# Mutations in a nanobody designed against a winged helix-turn-helix protein

The target was a winged helix-turn-helix domain-containing protein from Gammaproteobacteria, with the sequence: MNRKHLSNASANAQRKRLLEALKSLGAVNTLYARDRLNIMAPAPRVKELREQGHLIHTDRISITDQNGFLHRNVARYVLIQLAGEKTEK

The starting nanobody (VHH) had the sequence: QVQLVESGGGLVQAGGSLRLSCAASGSIFSKYTIGWYRQAPGKQRDFLAVITSDGSTRYADSVKGRFTISRDNAKNTAYLQMNSLKVEDTAVYYCAAIENRDPPEMYWGQGTQVTVSS

Predicted starting complex, target first:
Amino acid sequence: MNRKHLSNASANAQRKRLLEALKSLGAVNTLYARDRLNIMAPAPRVKELREQGHLIHTDRISITDQNGFLHRNVARYVLIQLAGEKTEK
Amino acid sequence: QVQLVESGGGLVQAGGSLRLSCAASGSIFSKYTIGWYRQAPGKQRDFLAVITSDGSTRYADSVKGRFTISRDNAKNTAYLQMNSLKVEDTAVYYCAAIENRDPPEMYWGQGTQVTVSS
């Protein structure tokens, strides 16, 4: 395994996995990002996707995890519009 | 600010169809991206579909091929055509008007109940 470029290559790979999940599922919450996408800190990745021009809504939800623990105020990211999609003037 | 009223919900047998409407007032409808969401009892509100002001659409995988979002900007109305309904589609359905900005600002309707019986 090559770990020499983990910071930048990891962030790029994380953004690609996150955007693919948003396109496919419509929404991704923080627990899903951590457990299924191996993204420990999704908020910076979402910020970077927004900087690329993607419109992403964040709301807060409550989730009970697989161990029965309730997590309140969990961020859920909803893909509204991809960068480059046209809007009516 | 925009105000939204959903309608068209009701009781329907599995395999049936419903068409939901989302009527907007109080602002210029054509500038909004419109989304449809649903919330089943005891569950979180789930994304279903979105349509941009220029007509581009996106669907959640769970409803792709069965649901169709559309809009009529002249009537200030968006629609959700729901076909091949299943019992698991039972939920309160909400529309949202979404401003095209970062972060998006969302305005919600009050919801319409859809109940699918087997």

Residues are numbered sequentially along each chain, not by an antibody scheme. All structures and outcomes here were computed, and none was measured.

The site centred on the target's strand residues L55–H57 and V78–Q81, which the binder covered mainly with CDR3 and CDR2. Binder framework residues reached target S24, G26, I61 and R76, while CDR2 also met the target's E85–E88 loop. Each mutant was compared with the parent, the best design up to that point.

(1) N100K+M106A changed CDR3, where N100 had packed against target L55 and M106 against target H57. The variant was predicted to bind worse, and the parent was kept. No reliable pose emerged. A charge beside leucine and a shortened side chain beside histidine could each have been responsible.

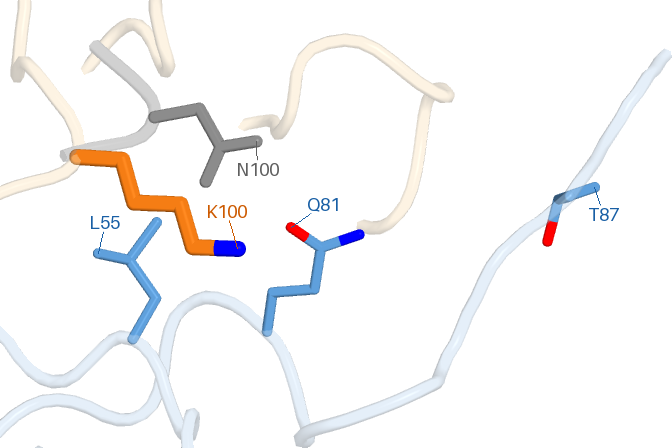
N100K near target L55, Q81 and T87, with the old side chain gray, the new one orange and target residues blue. Only one of the repeated predictions is pictured each time, with dashes for its possible hydrogen bonds; the discussion ignores those that don't recur across predictions.

(2) D54E+S56N+R101I+P104F spanned CDR2 and CDR3. D54 had rested on target K86 and P104 on target L55, I56 and H57, while S56 and R101 only grazed target E85 and L55, respectively. The predicted interaction was undermined, and the mutant was discarded. Its placement was uncertain. Phenylalanine may have been too bulky for the proline's position, although no mutation was isolated.

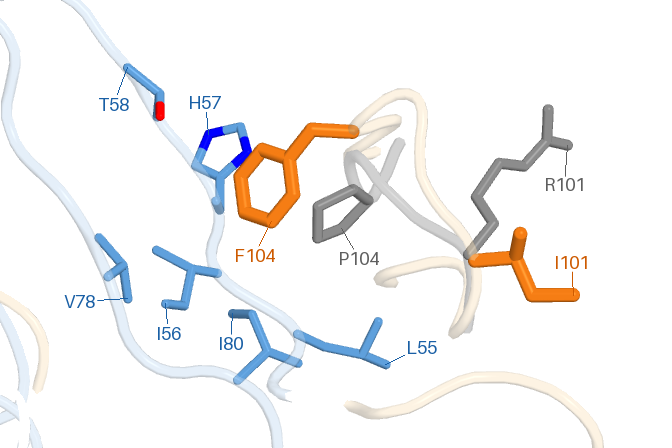
P104F and R101I laid onto the parent's pose, near target L55, I56, H57 and I80.

(3) D54G+D102N removed acidic side chains from CDR2 and CDR3: D54 had lain against target K86, and D102 had formed a salt bridge with target R50. The pair made predicted binding stronger and was carried forward. G54 only brushed the target loop, but N102 packed against target R50 and L55 and hydrogen-bonded to the backbone of target H54 and I56. An amide can donate hydrogen bonds to backbone carbonyls, as a carboxylate cannot, which may have outweighed the lost salt bridge. Binder D46 also gained a salt bridge to target R76.

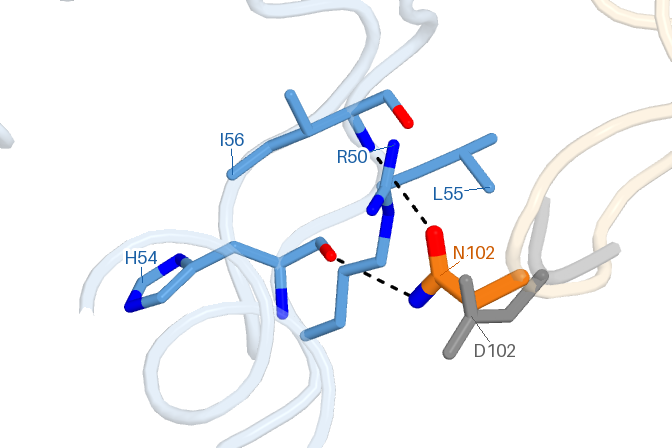
D102N with target R50, H54, L55 and I56.

(4) S53G removed a CDR2 hydroxyl where serine had hydrogen-bonded to the backbone of target E88. Set against the parent, the variant was modelled as a stronger binder and replaced it. G53 barely reached E88, while binder D61 gained a backbone-to-backbone hydrogen bond with target L25. A more flexible CDR2 may have let the framework settle more closely.

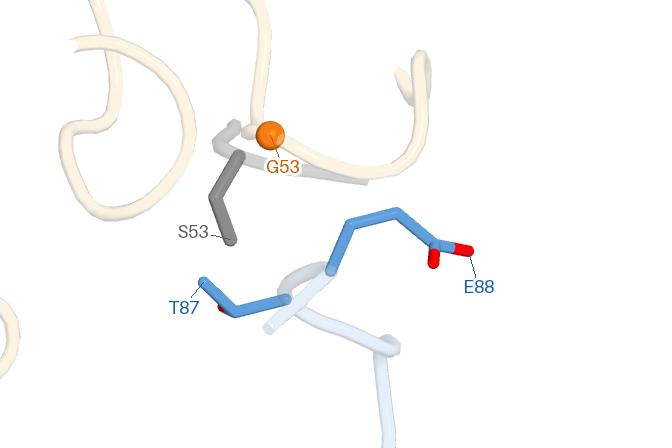
S53G beside target T87 and E88.

(5) M106A, this time alone, shortened the CDR3 residue lying against target H57. As a result, much of the predicted affinity was lost, and methionine was retained. Alanine scarcely reached H57, and binder D46 and D61 lost their contacts with target R76 and L25. The long side chain seemed to help seat the whole binder.

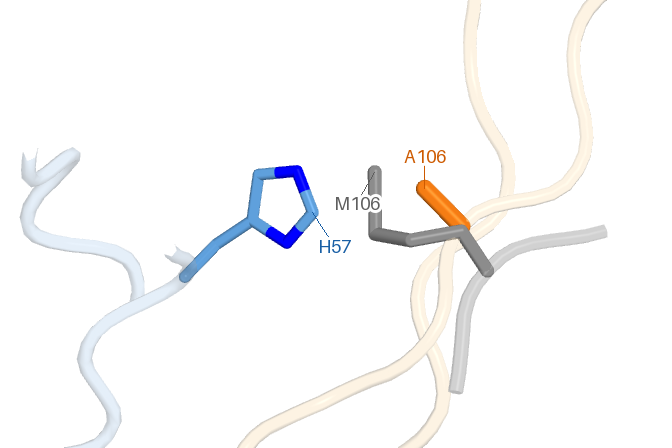
M106A opposite target H57.

(6) K31D reversed the charge of a CDR1 residue that lightly touched target E88. Predicted affinity was reduced, and the parent stood. D31 made no steady target contact, and binder D61 lost its backbone hydrogen bond to target L25. Replacing attraction to E88 with repulsion was a plausible cause.

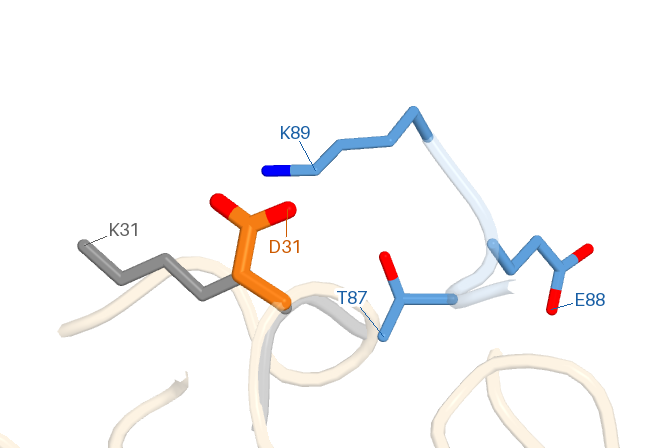
K31D near target T87, E88 and K89.

(7) K31R+R58L+N102T+M106T altered every CDR. K31 had skimmed target E88, and R58 had packed on target L79 and L82 and formed a salt bridge with target E85. N102 had engaged target R50 and H54–I56, and M106 target H57. The variant was expected to bind far worse and was dropped. It had no dependable pose, perhaps because a salt bridge, an amide and the methionine were removed together.

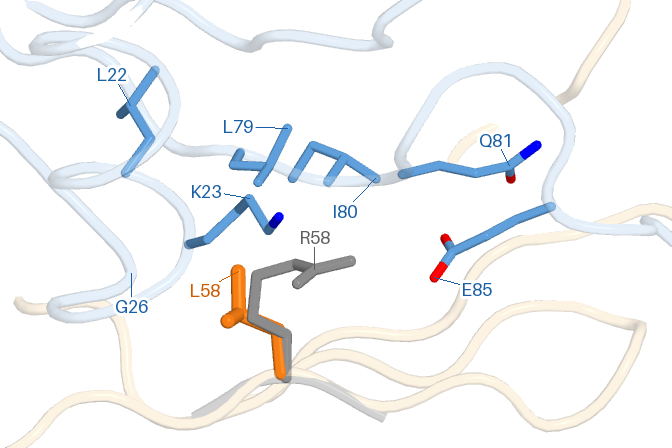
R58L laid onto the parent's pose, near target L79, I80, Q81 and E85.

(8) S56I+M106A replaced the CDR2 serine resting on target E85 and the methionine on target H57. The modelled interaction was undermined, so neither mutation was kept. I56 spread along target E85–K89 and A106 still met H57, but binder V50 and T52 lost their packing on target I80 and Q81. The setback was smaller than with M106A alone, suggesting that isoleucine partly compensated.

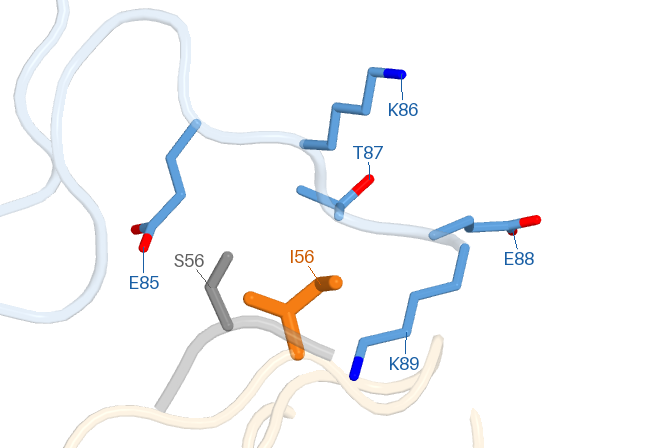
S56I along target E85 to K89.

(9) G53S+G54D+E99L+N102D restored the starting residues at 53, 54 and 102 and changed E99 in CDR3. The glycines had brushed the target's K86–E88 loop, E99 had grazed target L55, and N102 had bonded to the backbone of target H54 and I56. The combination made predicted binding far weaker and was rejected. No pose could be assigned with confidence. Undoing earlier gains likely contributed, and E99L may have added to the cost.

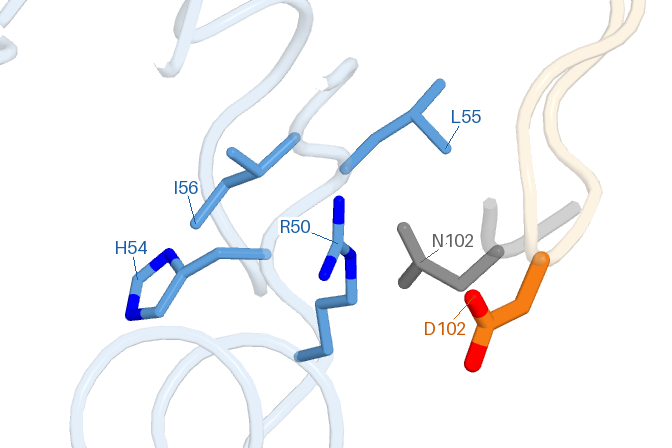
N102D with target R50, H54, L55 and I56.

(10) S56I+T57A+N100L+R101S changed CDR2 and CDR3. S56 had packed on target E85, T57 had no steady contact, N100 had lightly touched target L55, Q81 and T87, and R101 had grazed L55. The variant was predicted to be a stronger binder than the parent and succeeded it. L100 packed against target L55 and T87, I56 stayed on E85, and A57 and S101 made little or no contact. Binder F47 gained packing on target A27, and N102 a hydrogen bond to the backbone of target R50. Leucine meeting leucine was a likely benefit, but it was not tested alone.

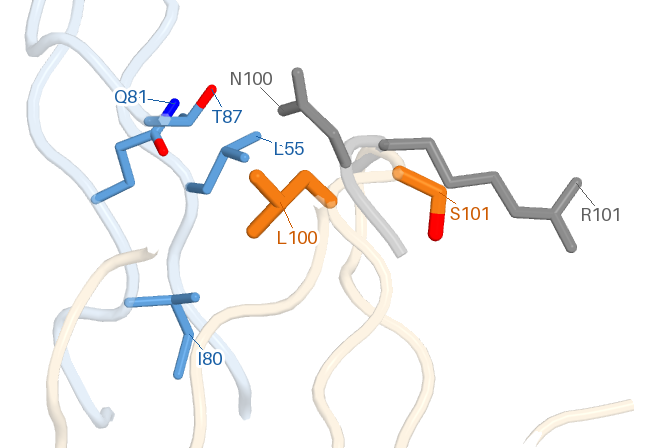
N100L and R101S near target L55, I80, Q81 and T87.

(11) Y59F+P103N changed peripheral residues: Y59 in CDR2 had skimmed target S24–G26, and P103 in CDR3 target R50 and I56. A great deal of predicted affinity was lost, and the parent remained. The pose became unreliable, which such light contacts did not explain. Proline may have been holding CDR3 in shape.

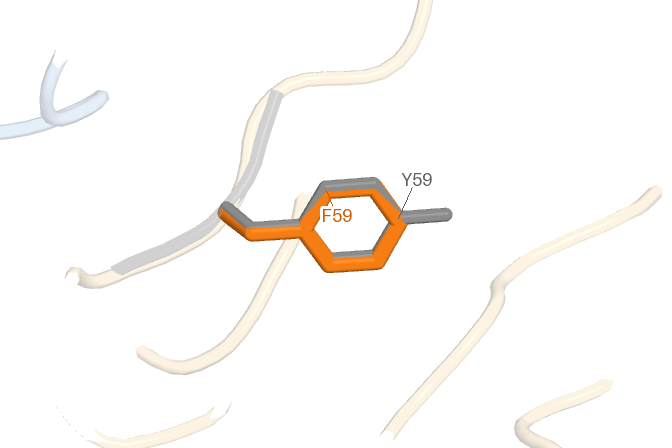
Y59F laid onto the parent's pose, with no target residue close enough to be drawn.

(12) L100D+P104R introduced charges into CDR3, where L100 had packed on target L55 and T87, and P104 on target L55–H57 and I80. Predicted affinity was sharply reduced, and the mutant was set aside. No convincing pose was found, consistent with the cost of burying charges against a largely nonpolar patch.

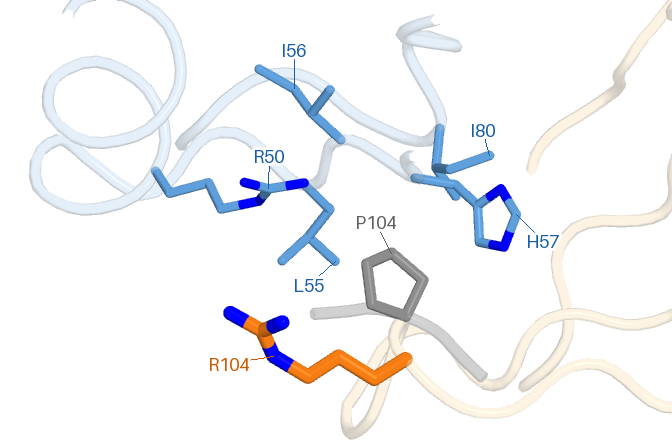
P104R laid onto the parent's pose, near target R50, L55, I56, H57 and I80.

(13) K31D was repeated on the newer parent, whose lysine still just reached target E88. The variant was predicted to bind far worse, and lysine stayed. D31 again had no steady contact. Charge repulsion remained plausible, but the contacts did not account for the size of the loss.

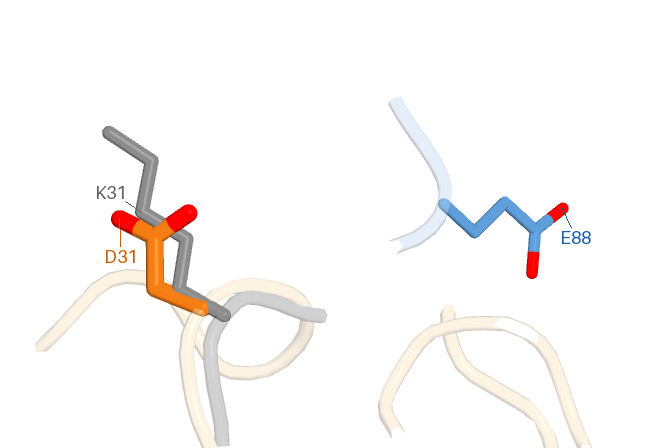
K31D near target E88.

(14) M106A was also repeated, with methionine still packed against target H57. The predicted interaction was severely undermined, and the parent was unchanged. A106 hardly touched the histidine. Binder R58 gained a hydrogen bond to the backbone of target I80, which apparently could not make up for the missing packing.

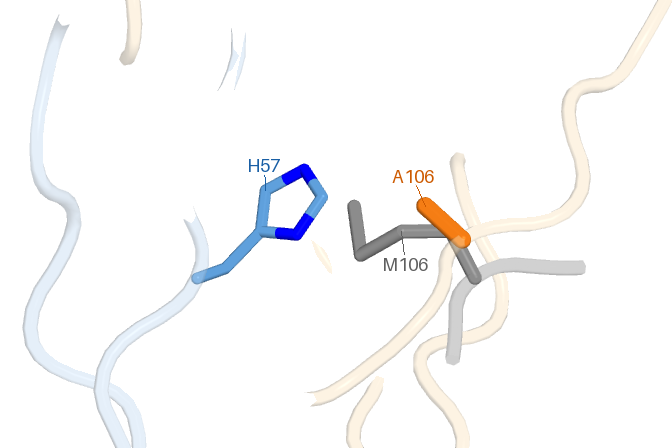
M106A facing target H57.

(15) T33A trimmed a CDR1 residue that had packed against target I80. It made predicted binding stronger and was adopted. A33 only grazed I80, but binder T52 packed on target Q81 and binder P103 on target R50. Removing the branched side chain may have allowed the neighbouring loops a closer fit.

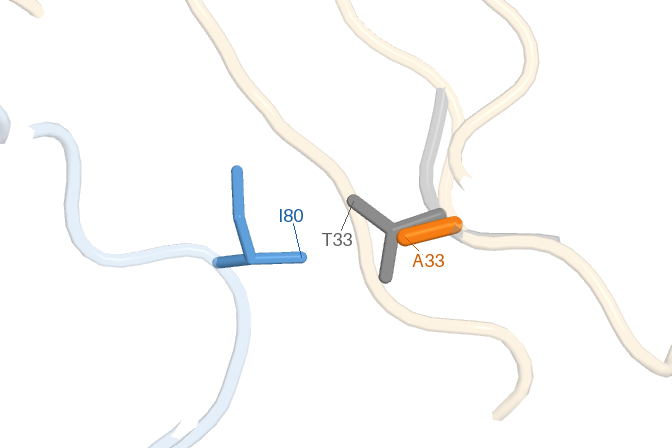
T33A beside target I80.

(16) T52S+Y59R+S101D+N102G changed CDR2 and CDR3. T52 had packed on target Q81, Y59 had skimmed target S24–G26, S101 had grazed target L55, and N102 had packed on L55 and bonded to the backbone of target R50. Against the parent, the variant was modelled as a far weaker binder and was not kept. The pose shifted: S52 hydrogen-bonded to Q81 and R59 stayed marginal, while D101 and G102 had no steady contact. Binder Q44 lost target I61 and S62, and binder I98 lost target I80. Removal of the asparagine anchor was one possible cause.

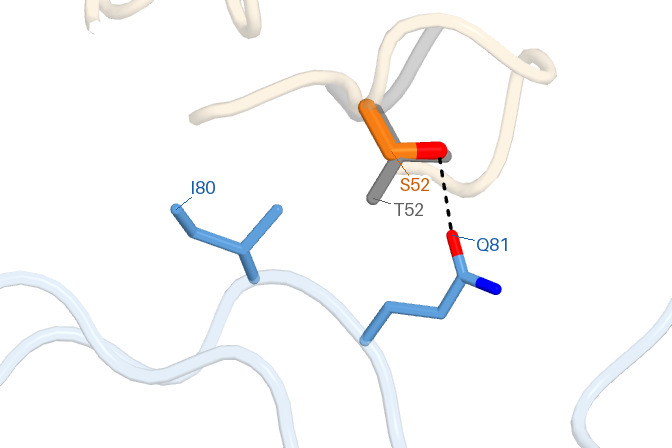
T52S near target I80 and Q81, with the parent laid onto the new pose.

The best design overall was mutant 15, which carried T33A+S53G+D54G+S56I+T57A+N100L+R101S+D102N. It had a confidently modelled interface and was predicted to bind far better than the starting design. Its sequence was: QVQLVESGGGLVQAGGSLRLSCAASGSIFSKYAIGWYRQAPGKQRDFLAVITGGGIARYADSVKGRFTISRDNAKNTAYLQMNSLKVEDTAVYYCAAIELSNPPEMYWGQGTQVTVSS

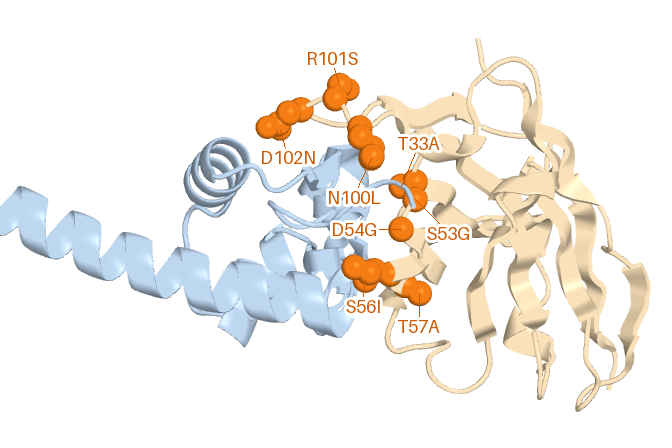
The final complex, with the target pale blue, the binder pale orange and side chains that differ from the start as orange spheres.

The predictions favored a binder that covered target L55–H57 and I80 with nonpolar CDR3 side chains: I98, L100, P104 and the long M106. At binder position 102 they favored a neutral amide able to bond to the target backbone, with P103 resting on target R50. In CDR2, the preferred design placed T52 on target Q81, I56 on target E85, and R58 across target L79, L82 and E85. Binder framework residues Q44, R45, F47, D61 and K64 completed the interface but were never varied. Small residues were favored at binder positions 33 and 53, and accompanied a gain at 54. The clearest changes to avoid were shortening binder M106 and placing an acid at position 31, near target E88. Charges at binder positions 100 or 104, and replacement of R58, N102 or P103, also appeared unfavorable, though only in combination with other mutations.